Interviewer: The target is an Rrf2 family transcriptional regulator from Flavihumibacter.

Target sequence: MLSITCKTGLRAVLFLASRVETKEKFSIPELAAVVEGNEHTLGKLLQTLVKNKVISSTKGPGGGFFIAPEQIQAPIWKIVLTLDGDDFFQACALGLSQCSATRPCPLHNSYASVREELAAIFRSTTIQDLSKDLRTGAAFLS

Starting minibinder: GEDRRRRRAFLLEIAERFAEDLAEVLASVLEFLAKESGDPRAEEDARRTAEALLRRFRRRIRRRLDR

Co-folded model of the target and the binder:
């Protein structure tokens, strides 16, 4: 259901959130190692996330990407909408594509209801919720 | 009726596909952190944690769809 771009973005954000307490900043090459993406594609993805305030960056020497403590309180749904937006809706509407866009069936109207229910469910799961479990695992690993 | 059951089944299928994608993402990050640590238990812990989160996420979805 999630695009490769969206999964890559989720990996990058969750990794940054696992490091929120170290205050580390990461370069594109360092994040590329985490997410299995090429640097060019990842750079564009990261800039989109920064533009939409999902994560942060600083320029210059010692700069890089990071996530602030207030940003990890955002729902994971924000990452999905930022990266997959309307394309995500098209992918989730496979059952509704049986009808024409100009003559919607009853399932076409239900698509808006599906989106709202999914959004409500995923709004209850934050970046912090998921990264807390990651940090718990990392603490045992150290 | 039957239309209501199909609608619920469709929502559950979509929600479970999301849960699987999230679990895949979490497992990937945990595996990277485990390799970074050098601890051989870390890979097992990563998989167990991802599966526990998947089960928790599935329970949340089922409860909301049953309301």

None of these binders has been made or tested, so every structure and binding effect is a prediction.

What does the binder substitution Asp21Lys do?

Designer: Predicted binding is sharply reduced, so the starting design remains our reference. Asp21, in the binder's first helix, hydrogen-bonds to the backbone of target Met1 and Leu2 and forms a salt bridge with target Lys7. The lysine variant cannot be placed reliably on the target, probably because it cannot accept those hydrogen bonds and puts one positive charge beside another.

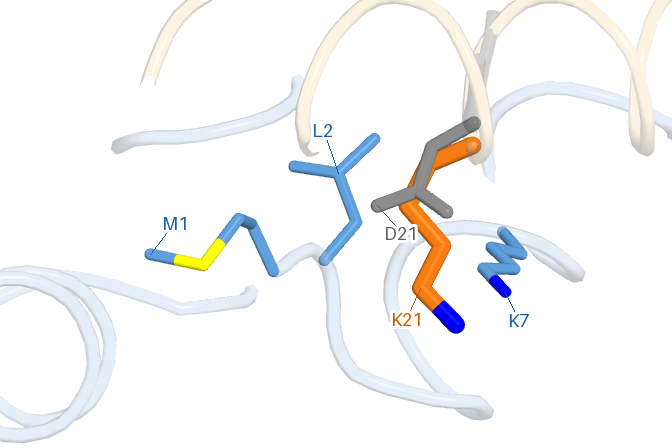
Asp21Lys, laid onto the earlier pose, with the old side chain gray, the new one orange, and target Met1, Leu2 and Lys7 blue. Here and below, any dashes link polar atoms that lie close in one sampled model; the description keeps to bonds found in a majority of the models.

Interviewer: What about Phe18Leu, in the same helix?

Designer: It ranks higher and becomes the reference. Phe18 sits among target Leu2, Phe88, Leu118 and Phe122. Leucine keeps those partners and adds target Trp77, suggesting that a smaller aliphatic side chain settles into this hydrophobic pocket more easily than a rigid ring. Elsewhere, binder Leu53 leaves target Asp133 and takes over from binder Leu26 against target Leu130.

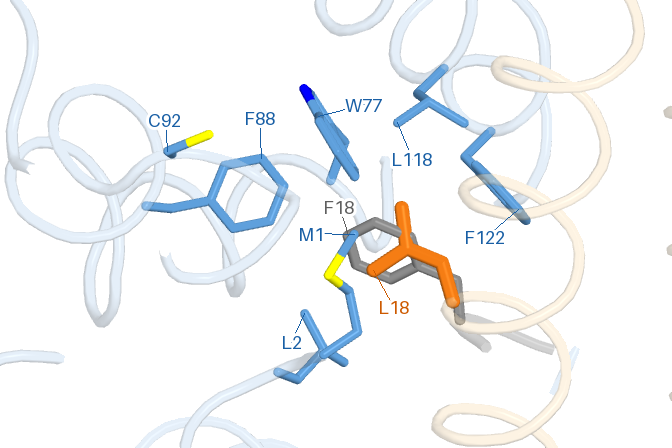
Phe18Leu among target Leu2, Trp77, Phe88, Leu118 and Phe122.

Interviewer: How does Asp21Ala/Thr49Leu fare, with a change in each helix?

Designer: The modelled interaction gets much weaker. Ala21 still touches target Leu2 but loses the backbone hydrogen bonds and the salt bridge. In the second helix, Thr49 rests against target Asp133, whereas leucine only grazes target Gly137. Losing the carboxylate is a plausible cause, though this step doesn't separate the two substitutions.

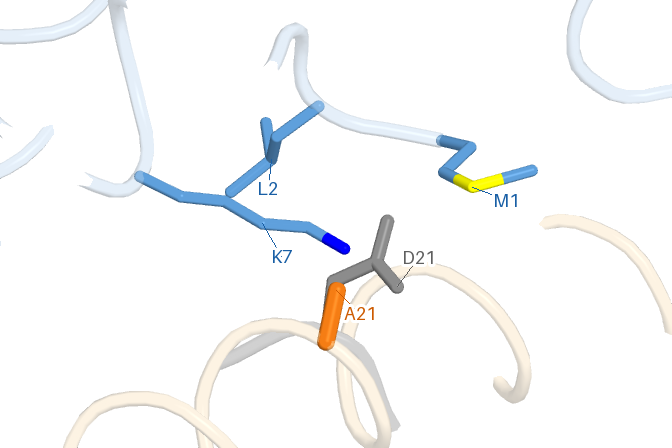
Asp21Ala beside target Met1, Leu2 and Lys7.

Interviewer: And Ile14Leu/Asp21Glu?

Designer: Predicted binding is essentially unchanged, and neither is kept. Glu21 preserves the hydrogen bonds to the target backbone, although both it and binder Glu24 now lack a salt bridge to target Lys7. In the first helix, Ile14 only brushes the target, while Leu14 sits against target Met1, Leu94 and Leu118. Closer packing may offset the lost charge pairing, or both may matter little.

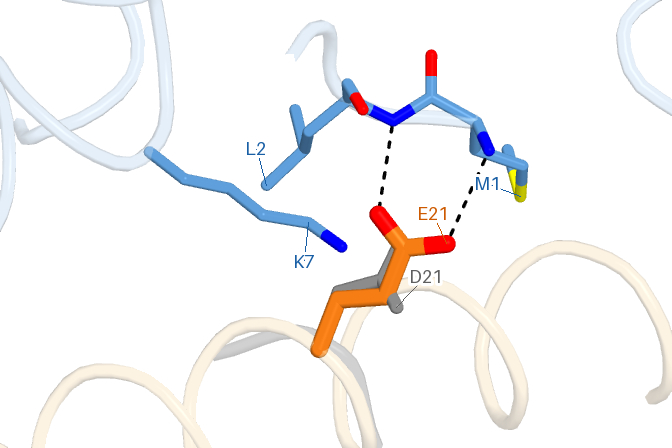
Asp21Glu with target Met1, Leu2 and Lys7.

Interviewer: What happens with Leu33Val, farther along the first helix?

Designer: That step is predicted to impair binding. Leu33 lies against the ring of target Phe15, which the shorter valine scarcely reaches. Binder Phe57 and Arg60 also lose their contacts with target Thr125. The cost may come from reduced reach, or from valine's branching next to the backbone, which suits helices less well.

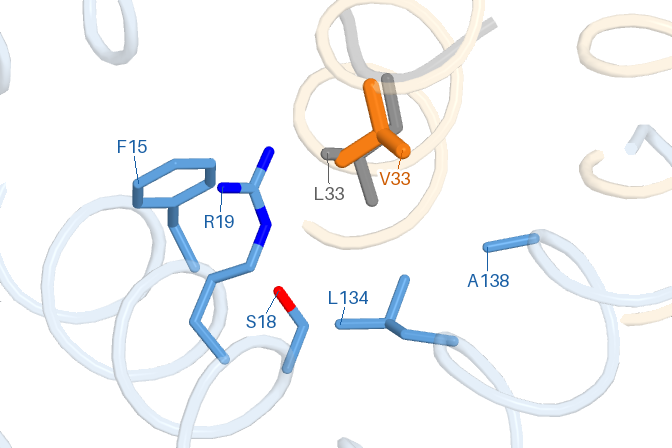
Leu33Val near target Phe15, Ser18, Arg19 and Ala138.

Interviewer: In the second helix, what does Arg60Ile do?

Designer: It ranks about level with the reference, so arginine stays. Arg60 hydrogen-bonds to Ser124 and Thr125 in a target loop. Isoleucine cannot do that and only skims target Ile121 and Ser124, while binder Leu65 gains contact with Ile121. Those hydrogen bonds seem either dispensable or balanced by the new hydrophobic contact.

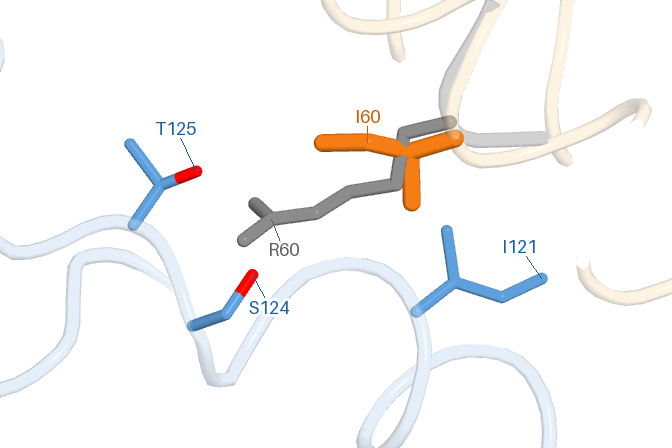
Arg60Ile beside target Ile121, Ser124 and Thr125.

Interviewer: Back at the pocket, how does Leu18Thr compare?

Designer: It ranks lower. Threonine still meets target Leu2, Phe88, Leu118 and Phe122, but loses Trp77. The binder also shifts, gaining contacts along its first helix while the second loses contacts with target Thr125, Leu130 and Asp133. A small side chain bearing a hydroxyl probably fills this greasy pocket poorly.

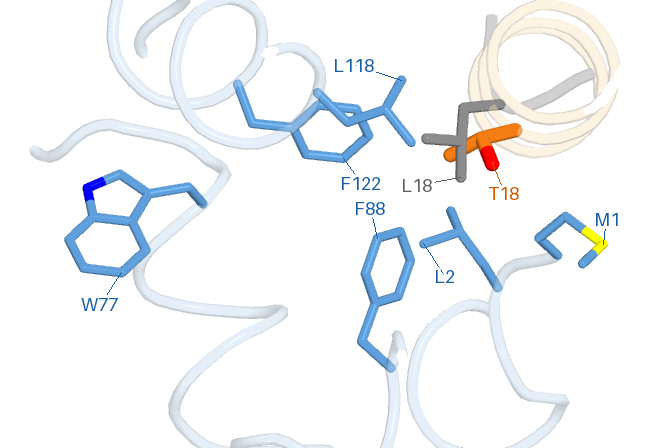
Leu18Thr among target Leu2, Trp77, Phe88, Leu118 and Phe122.

Interviewer: What about Leu11Val?

Designer: The modelled interaction holds about steady, and the reference keeps leucine. Both residues reach from the first helix to target Val114, and valine also touches Glu117. This patch appears to accept either aliphatic shape.

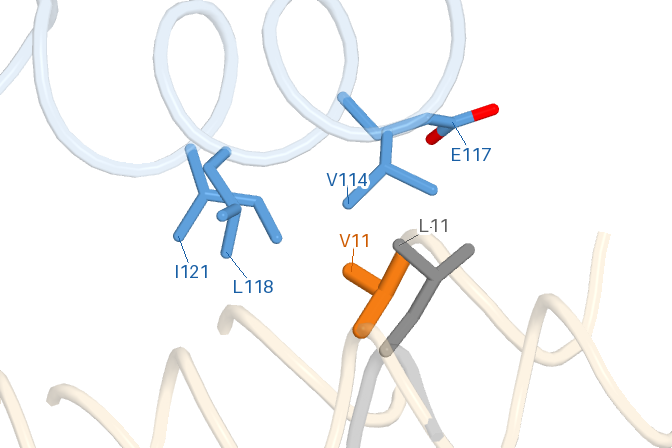
Leu11Val facing target Val114, Glu117, Leu118 and Ile121.

Interviewer: And Phe57Leu, in the second helix?

Designer: Predicted binding is improved, making this the new reference. Leucine touches the same target residues as phenylalanine, Phe122 and Thr125, so its own contacts don't explain the gain. Binder Ile61, a turn away, now reaches target Phe122, which hints that removing the bulky ring lets neighbouring side chains fit more closely.

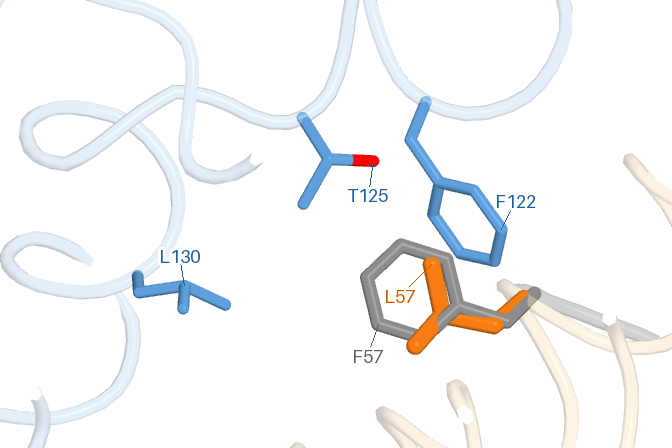
Phe57Leu with target Phe122, Thr125 and Leu130.

Interviewer: What does Arg56Ala do next door?

Designer: It weakens the modelled interaction. Arg56 forms a salt bridge with target Asp133, while alanine has no lasting contact with the target. Binder Thr49 also loses target Asp133, and binder Leu57 loses target Thr125. The charge pair may help hold this stretch of the second helix in place.

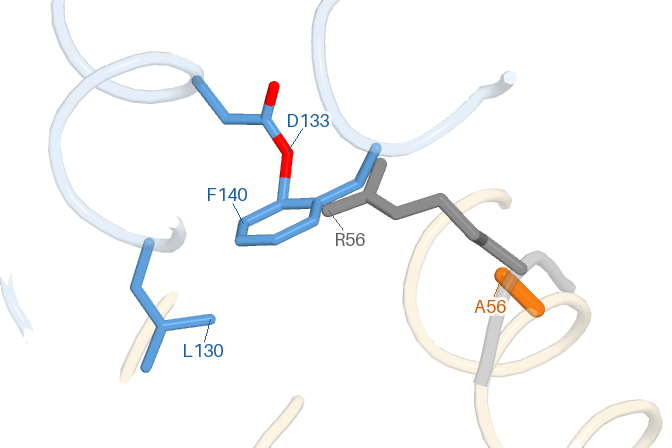
Arg56Ala near target Leu130, Asp133 and Phe140.

Interviewer: How about Arg64Gln, near the end of that helix?

Designer: There is no real change in predicted binding, so it isn't adopted. Glutamine gives up the salt bridge to target Glu117, but keeps contact with Ile121 and adds Ala120 on the same target helix. Here the charge seems optional, perhaps because either side chain can cover that nonpolar surface.

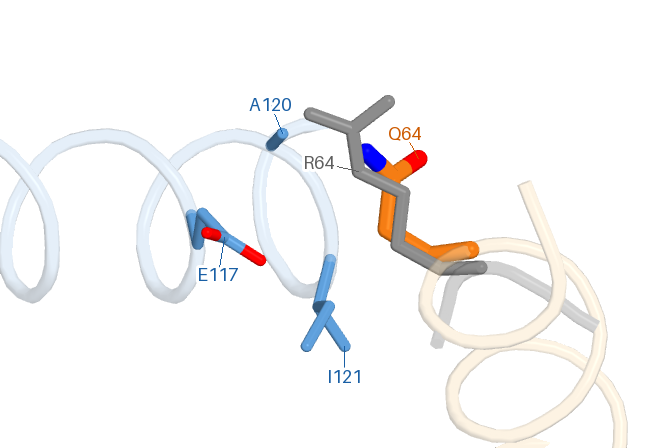
Arg64Gln beside target Glu117, Ala120 and Ile121.

Interviewer: Glu36Lys reverses a charge in the first helix. What follows?

Designer: It ranks about the same, and Glu36 stays. The salt bridge with target Arg19 disappears, and lysine finds no stable partner. That bridge may contribute little, as is common when charged side chains can interact with water instead.

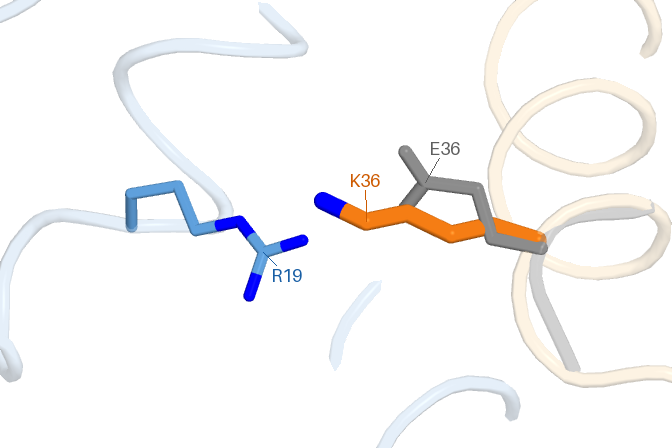
Glu36Lys with target Arg19.

Interviewer: What is the result of Leu18Asn/Ser28Gln?

Designer: The pair is predicted to impair binding severely. In the reference, Leu18 touches target Leu2, Trp77 and Phe122, whereas Asn18 meets only Leu118. Binder Leu22 loses target Phe122 too. Farther along the first helix, Gln28 keeps serine's hydrogen bond to target Arg11. I suspect the cost of burying a polar amide in the pocket, though a contribution from Gln28 cannot be excluded.

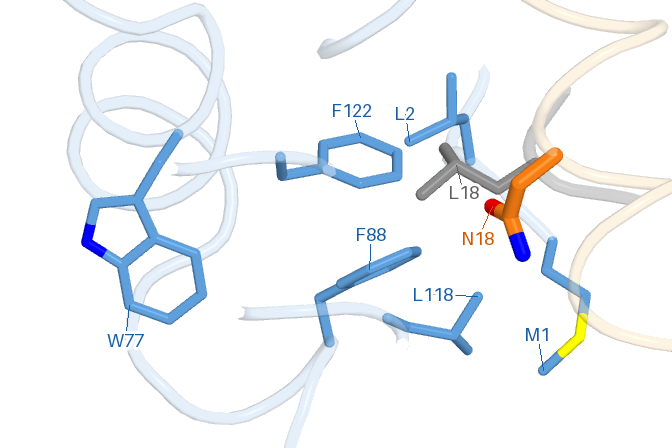
Leu18Asn among target Leu2, Trp77, Leu118 and Phe122.

Interviewer: And Leu18Ile/Leu33Lys?

Designer: The modelled interaction gets stronger, and both enter the reference. Ile18 retains target Leu2, Trp77 and Phe122 while also reaching Met1, Phe88 and Leu118. Lys33 trades leucine's contact with target Phe15 for a hydrogen bond to target Ser18, although it comes near the like charge of target Arg19. Fuller pocket packing, the new hydrogen bond or both could be responsible.

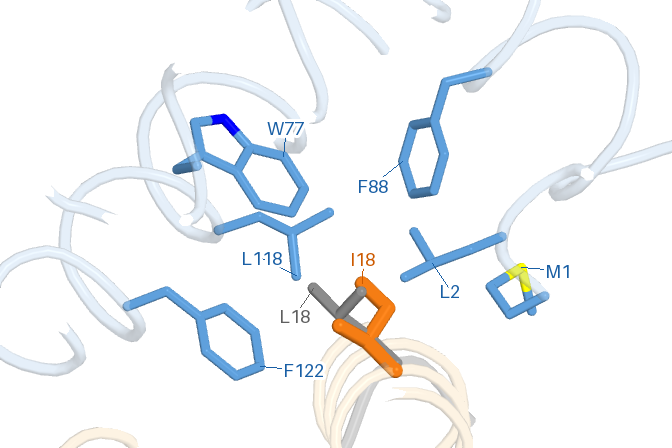
Leu18Ile surrounded by target Met1, Leu2, Trp77, Phe88, Leu118 and Phe122.

Interviewer: What does adding a hydroxyl with Phe32Tyr do?

Designer: It leaves predicted binding about where it is, so phenylalanine remains. Either ring extends from the first helix to target Phe15 and Val34, though tyrosine loses Ala33. The hydroxyl gains no hydrogen bond to the target, so the shared ring presumably does the work.

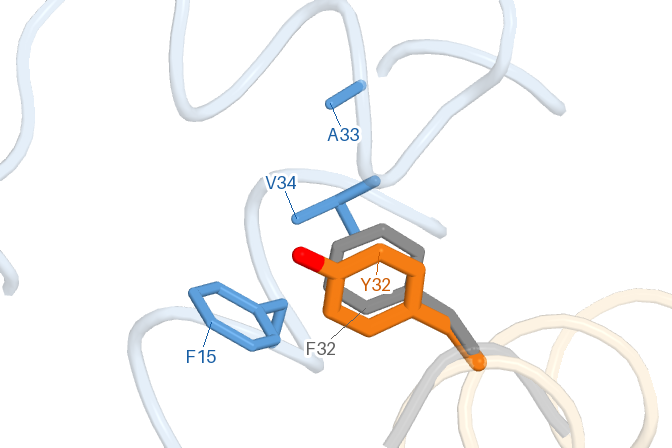
Phe32Tyr against target Phe15, Ala33 and Val34.

Interviewer: How does Ala15Leu/Asp21Leu turn out?

Designer: It ranks far lower, and no dependable bound arrangement emerges. In the reference, first-helix Ala15 sits against target Phe122, where leucine might be crowded. Leu21 cannot supply aspartate's hydrogen bonds or pair with target Lys7. Either could hurt, but the result fits the other steps that remove the carboxylate at position 21.

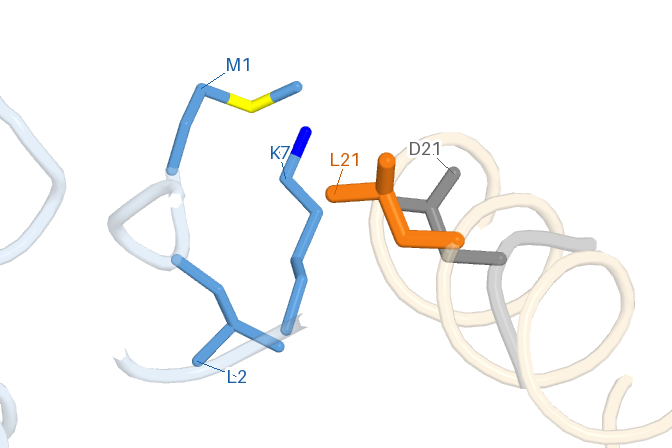
Asp21Leu with target Met1, Leu2 and Lys7.

Interviewer: What about Asp3Glu, at the start of the first helix?

Designer: Predicted binding is effectively unchanged, and the reference stands. Neither residue makes a persistent contact with the target, so a longer side chain of the same charge probably has little to influence.

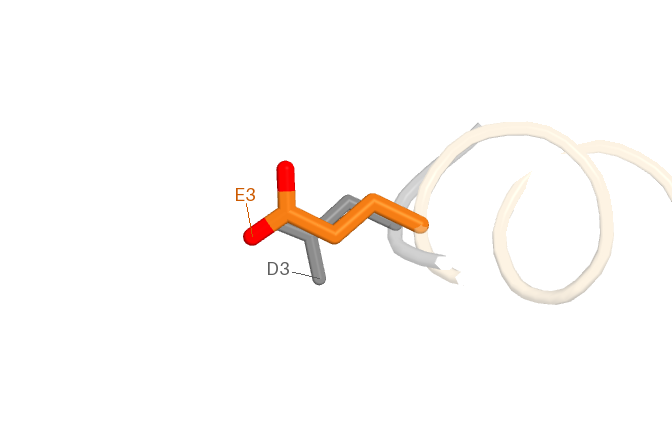
Asp3Glu, with no target residue close enough to be drawn.

Interviewer: Which design is best overall?

Designer: The one carrying Phe18Ile/Leu33Lys/Phe57Leu relative to the start. It ranks far higher than the starting binder, and its interface is predicted with confidence.

Final sequence: GEDRRRRRAFLLEIAERIAEDLAEVLASVLEFKAKESGDPRAEEDARRTAEALLRRLRRRIRRRLDR

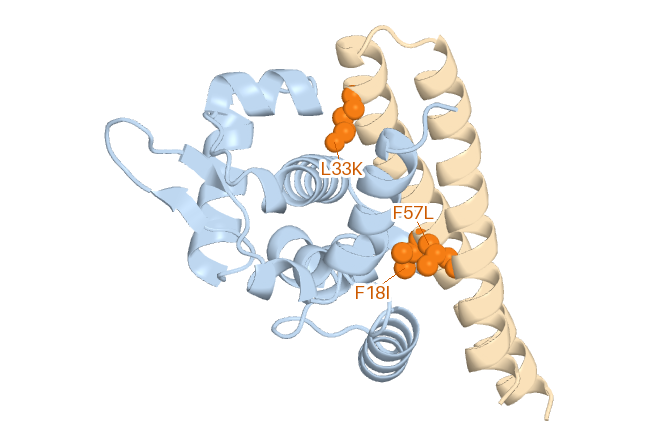
The final complex, with the target pale blue, the binder pale orange, and binder Ile18, Lys33 and Leu57 as orange spheres.

Interviewer: So what does this target want from a binder?

Designer: The predictions favor two anchors on the first helix. One is a carboxylate at binder position 21, facing the backbone of target Met1 and Leu2, with aspartate also pairing with Lys7. The other is leucine or isoleucine at 18, in the pocket lined by target Trp77, Phe88, Leu118 and Phe122. Binder Leu22, Val25, Val29 and an aromatic ring at 32 extend the hydrophobic face. At 33, a longer side chain seems preferable to valine, though lysine's benefit is not isolated.

On the second helix, they favor Arg56 opposite target Asp133, and leucine over phenylalanine at 57. The polar contacts from binder positions 36, 60 and 64 look more negotiable. They argue against a positive or nonpolar residue at 21, a polar residue at 18, and trimming away the salt bridge at 56.